Design review of a minibinder against a YokE-like PH domain

The most distinctive residue of this site is a phenylalanine on a target loop, whose ring is met by side chains from all three helices of the starting binder. The target is a YokE-like PH domain-containing protein from Paenibacillus, possibly just one domain of it, and the binder has 68 residues. All structures and effects described here come from computation, and none has been confirmed by experiment.

Target sequence: MLFITKKLIDKLAEPYRESDMLICYSTPQSFSAYTSRAILLLNNDRIIILFLNLFSTKVVQKVEYEIADLQEQKYHSGHLSSAVWSFKIKGQHSRFRIIKKILTLGSMQRDFLNFLQQNILN

Starting binder: QEEEEELGEEGFRARVYARIYKAIKNMKIVIKYIRKAAKKGEKLMVIQLIGLLIDLYEKLLNNLKLIQ

Predicted complex (target, then binder):
């Protein structure tokens, strides 16, 4: 298993990451989410979800949505260690648990959550 | 749930059992790597692997609730 580092996450995201996208490492929690981890790429216009294999060494599925199409967004950050973000799009529910601080990722998770709260959730 | 309504009861239950099986299989693999990393004193890797194990366990529990 690879040690989860900023270098690994950046490498996995590089083919998909658009300019100015914030990035985080997350746990998808919806019923349709079969994988254990996903990378989220987010800017003002869209979100890209990269579902990963068991040890996060490979992207196994990509999903992309426009932010304007997200409905019923919910965000809960009362838990000390993590936040949960969910939304609906075209009748499908998506839910992600996002750990607020992962030591090997520096400020990656914090910067993502700050961007999400300030620019997407309104 | 909504998936049950689309697939029929037997199809939905088969998919849930497959998810349970895969979660258990993956948990066994992760536990093996936790033990290996712990023997080597790789503290950060152990922490990250435990986090993964907890997430797999949560998925297992959620799927078990669907077949009761």

That phenylalanine is target F31, and binder E3, F12, V16, R19 and L66 lie against it. Target L54 and F55 form a hydrophobic patch between the binder's second and third helices. The third helix also meets the target's N-terminal residues, M1 to I4, and strand residues T27, R37 and R97. Each variant is compared with the template, the best design up to that point. Mutations are always in the binder and come in pairs, so their separate effects are inferences.

L52D with D55V is predicted to be severely damaging. In the template's third helix, L52 packs against target R37, L54 and F55, while D55 hydrogen bonds to target T27 and forms salt bridges with R37 and R97. The variant has no reliable bound structure. It probably suffers from placing a charge against hydrophobic side chains while removing the charge that suits the arginines.

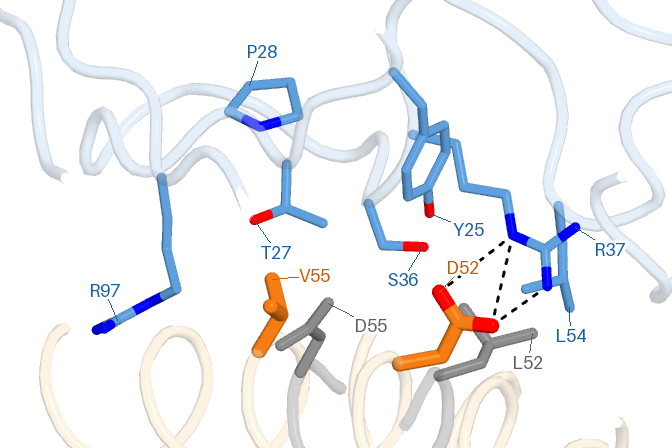
L52D and D55V near target T27, R37, L54 and R97, with old side chains in gray, new ones in orange and target residues in blue. In every panel, a dashed line is a polar contact in that particular model; the text counts only contacts that most of the models share.

The pair F12W and L49F is expected to reduce affinity. Tryptophan in the second helix fails to keep the contact that F12 makes with target F31, and binder V16 and R19 lose interactions with that residue too. In the third helix, F49 retains target F55 but trades M1 for L2. Either larger side chain may disturb the fit, and the starting design remains the template.

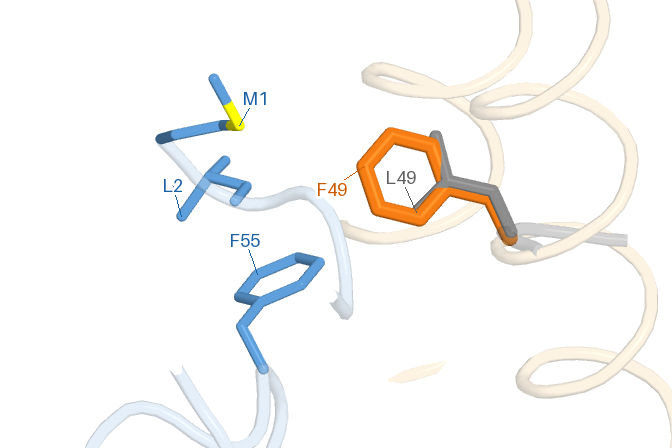
L49F beside target M1, L2 and F55.

Q1L with N63A is predicted to be neutral. Position 1, at the binder's tip, has no lasting target contact as either residue, and alanine removes only the glancing contact of third-helix N63 with target F31. So little changes at the interface that the result is unsurprising, and neither mutation is kept.

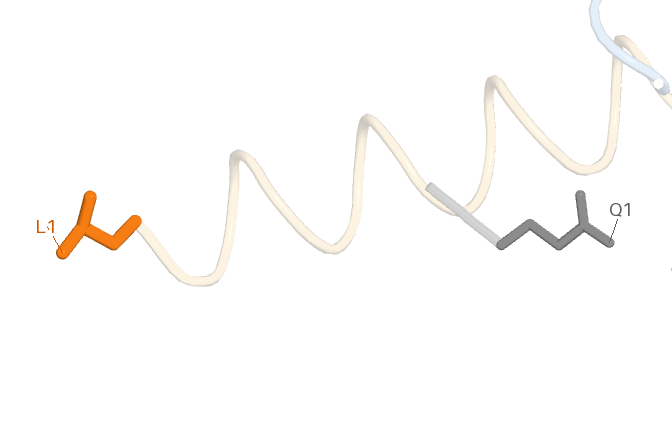
Q1L, with the old binder laid onto the new pose and no target residue close enough to draw.

Combining F12Y with Q48M is expected to hurt. Tyrosine, like tryptophan, loses target F31, as does nearby binder V16. In the third helix, Q48 packs against target F3 and I4 and hydrogen bonds to the I4 backbone and to T104. Methionine preserves the packing but has no amide to make those bonds, a plausible cost alongside the loss at F31.

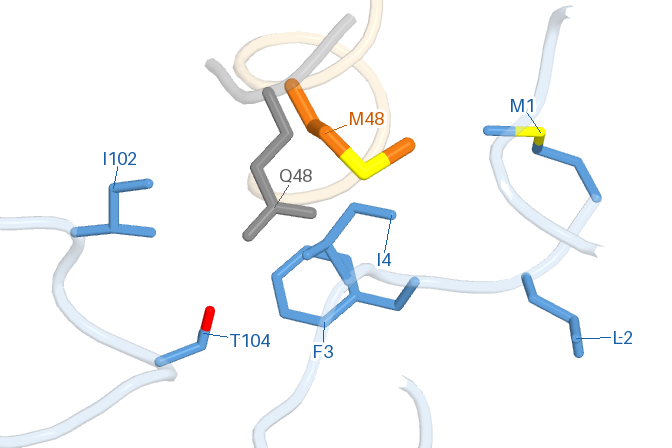
Q48M among target F3, I4 and T104.

N26D with K59G is expected to enhance affinity. In the second helix, D26 packs against target L54 just as asparagine does, while glycine in the third helix gives up the hydrogen bond from K59 to the target T35 backbone. The gains appear elsewhere: binder R15 now packs against target F31 and bonds to its backbone, and R19 reaches the backbone of A33. Removing the lysine may let this loop settle against the second helix, though neither mutation can be credited alone. Both enter the template.

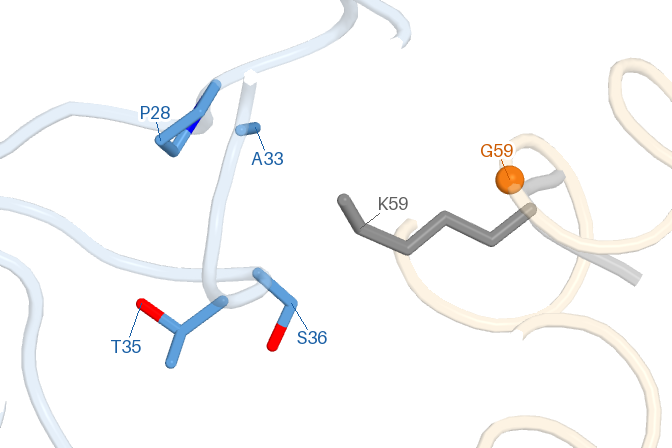
K59G near target P28, A33, T35 and S36.

F12L together with L66Y is predicted to be deleterious. Leucine at 12 still touches target F31, but tyrosine near the end of the third helix loses the contact that L66 makes with it. Binder E3 also leaves the ring, and R15 loses its backbone bond. Looser packing around F31 is a likely explanation.

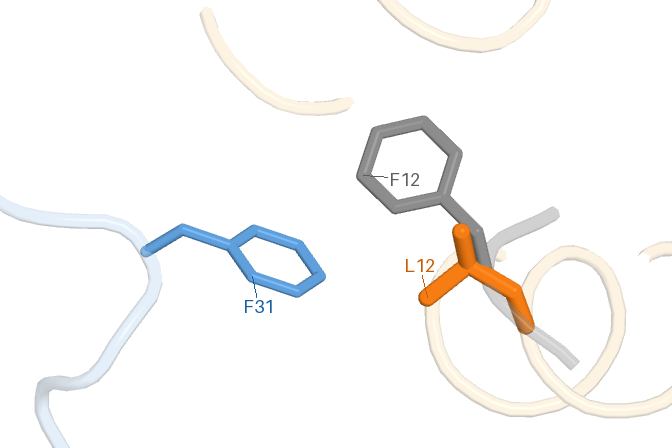
F12L beside target F31.

The mutations E2D and R15A are predicted to be tolerated, with no gain to carry forward. Shortening E2 in the first helix removes a salt bridge to target K88. Alanine at 15, in the second helix, only grazes target F31 and cannot bond to its backbone as the arginine does. Both interactions seem dispensable, which argues against the new R15 contacts being the main benefit of N26D and K59G.

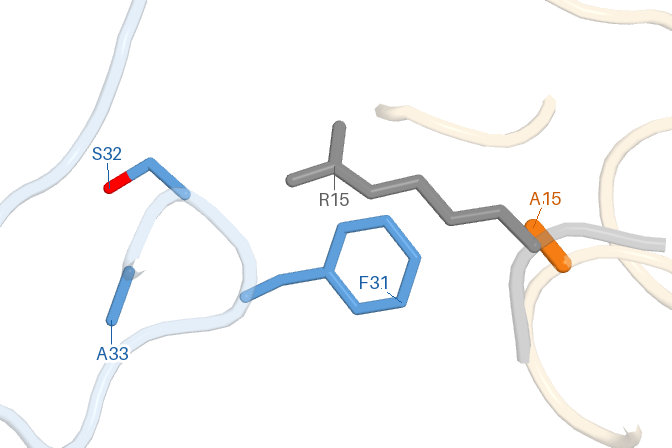
R15A next to target F31, S32 and A33.

L44F with L66V is expected to reduce affinity. In the third helix, F44 packs against target T104 instead of F3, and binder Q48, a turn away, loses both its packing and its backbone bond with target I4. The shorter V66 no longer reaches target F31. The variant thus appears to loosen both ends of the interface.

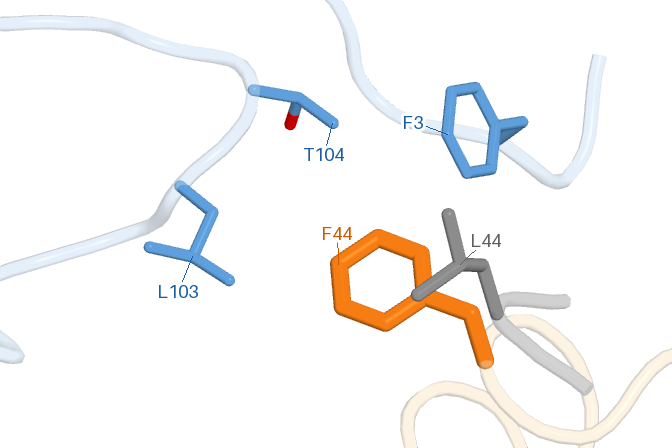
L44F near target F3, L103 and T104.

Pairing Q48V with L49F is predicted to be damaging. Valine keeps target F3 but loses I4 altogether, including the backbone hydrogen bond, and F49 again exchanges target M1 for L2. Neither replacement of Q48 can bond to the target backbone, which suggests that the amide matters, although L49F is also common to two weaker variants.

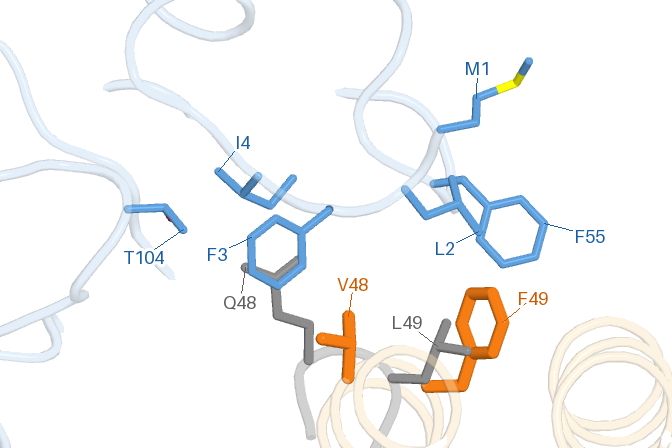
Q48V and L49F among target M1, L2, F3, I4 and F55.

E3I with D55E is expected to hurt badly. Isoleucine in the first helix loses the contact of E3 with target F31. Glutamate at 55 keeps the bond to target T27 and the salt bridge to R37, but not the one to R97. The charge is unchanged, so the extra methylene may misplace the carboxylate between the arginines. The change at position 3 could also contribute.

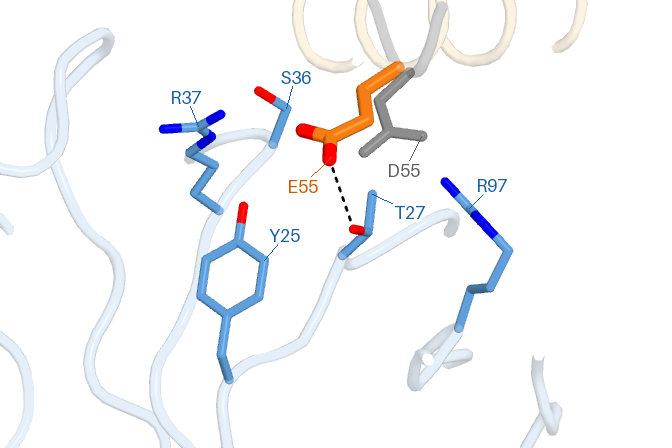
D55E facing target T27, R37 and R97.

For I29A with L56E, the effect is predicted to be deleterious. In the second helix, I29 spans target L54 and F55, whereas alanine touches only F55. In the third, E56 turns the marginal contacts of leucine into a hydrogen bond with target S36 and packing against L54. These additions apparently do not offset the thinner hydrophobic cover, or the cost of a charge beside it.

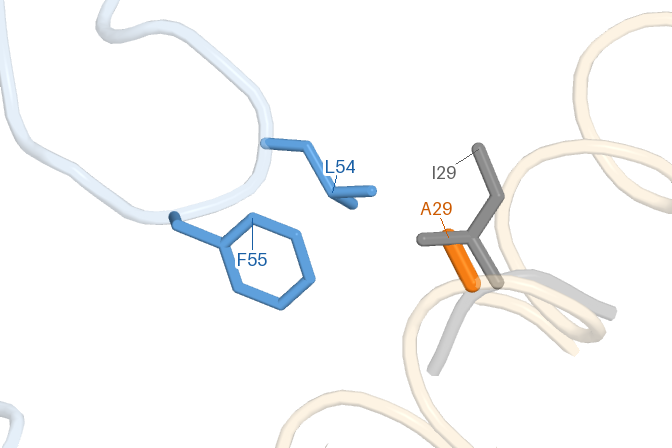
I29A opposite target L54 and F55.

R19A combined with L66F is expected to reduce affinity. From the second helix, R19 packs against target F31 and hydrogen bonds to the backbone of S30, F31 and A33. Alanine does none of this and merely brushes Y34. F66 stays on target F31, but binder E3 and R15 lose it, and new contacts such as binder K22 with target Y34 do not compensate. The arginine probably holds the loop in place.

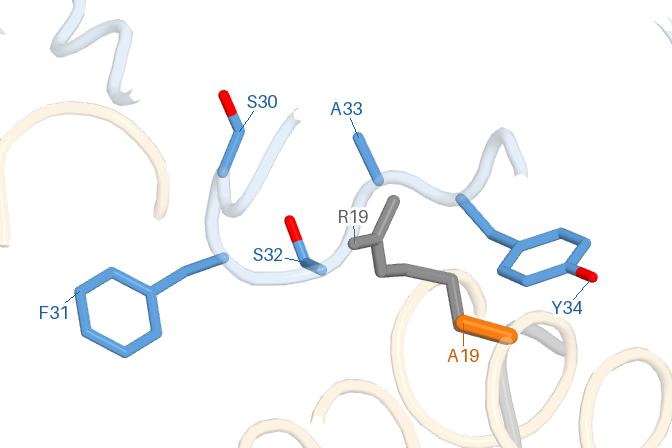
R19A along the target loop from S30 to Y34.

E2S with I29M is predicted to be neutral, and the template stays as it is. The salt bridge from position 2 to target K88 disappears again without evident cost. Methionine at 29, unlike alanine, covers both target L54 and F55, suggesting that this position needs hydrophobic reach more than a particular shape.

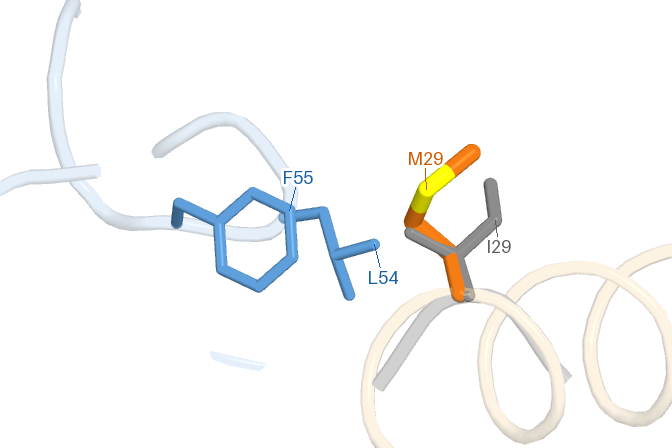
I29M against target L54 and F55.

The pair E3H and R19F is predicted to be strongly deleterious. Histidine maintains contact with target F31. F19 packs against target S32, A33 and Y34, but leaves F31 and cannot donate the arginine's hydrogen bonds. Binder R15 also loses F31, and L44 loses target F3. As with R19A, the result fits a loop that needs hydrogen bond donors, for which aromatic bulk is no substitute.

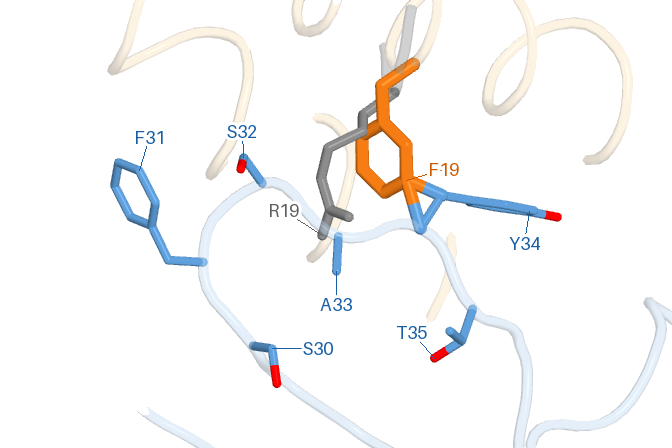
R19F beside target F31, S32, A33 and Y34.

M45Y with L52S is expected to reduce affinity sharply. In the template's third helix, M45 packs against target F3, and L52 against R37 and F55. No credible pose emerges for the variant, so its contacts cannot be read. Both variants that make position 52 small and polar end this way, pointing to the leucine as a hydrophobic anchor, though the tyrosine may share the blame.

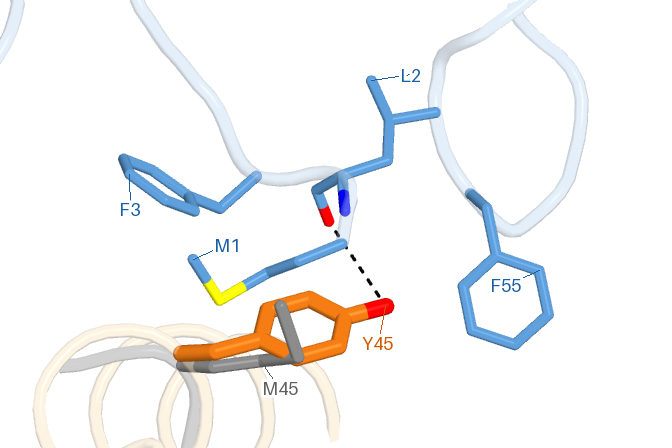
M45Y near target M1, L2, F3 and F55.

M45E with N63Y is predicted to be beneficial. E45 leaves target F3 to pack against M1 and hydrogen bond to its backbone, where a carboxylate could suit the positive amino terminus. Binder Q48 gains a bond to the target F3 backbone, and L52 now packs against that ring as L44 leaves it. Y63 makes real contact with target F31, which asparagine only skims. Either end of the helix could supply the gain, and both mutations join the template.

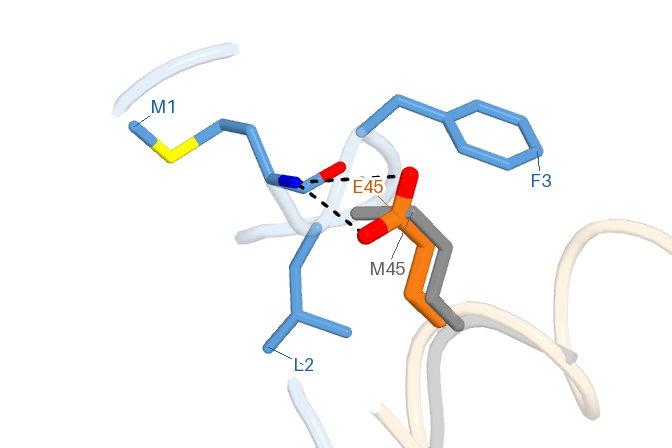
M45E beside target M1, L2 and F3.

E45K with L56H is expected to hurt. Lysine packs against target M1 and F3 but loses the bond to the M1 backbone, and binder Q48 and L52 lose their recent gains at F3. Histidine at 56, like leucine, scarcely reaches target S36 and L54. The charge reversal is therefore the likelier cause, and neither mutation is kept.

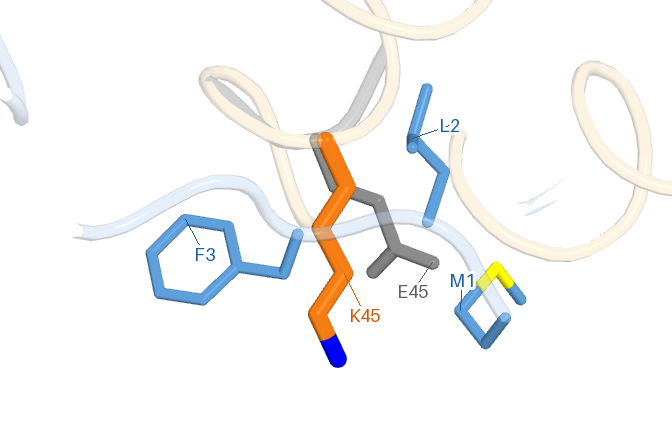
E45K beside target M1, L2 and F3.

The best design overall carries N26D, M45E, K59G and N63Y. It is expected to have much higher affinity than the starting binder, and its modelled interface is confident.

Final binder: QEEEEELGEEGFRARVYARIYKAIKDMKIVIKYIRKAAKKGEKLEVIQLIGLLIDLYEGLLNYLKLIQ

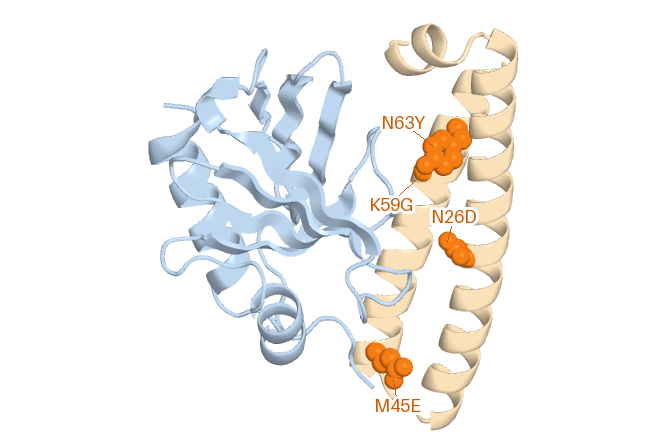
The final complex, with the target in pale blue, the binder in pale orange and the side chains that differ from the start as orange spheres.

The predictions favor a binder with a hydrophobic center and well-placed polar groups around it. Target L54 and F55 call for leucine at binder 52, supported by L49, V30, Y33 and isoleucine or methionine at 29. Target T27, R37 and R97 are best met by aspartate at 55. The F31 loop favors arginine at 19 for its backbone, with F12, V16, Y63 and L66 around the ring. The target's N-terminal backbone favors glutamine at 48 and glutamate at 45, although the latter may depend on the chain really beginning at M1. D26 and G59 are best kept together, while positions 1, 2 and 15 appear permissive.

With the caveat that every mutation has a partner, the predictions argue against small polar residues at 52, a longer or uncharged residue at 55, alanine at 29 and lysine at 45. They also disfavor added aromatic bulk at 12, 44, 49 or 66, and trading the backbone hydrogen bonds of R19 or Q48 for hydrophobic packing.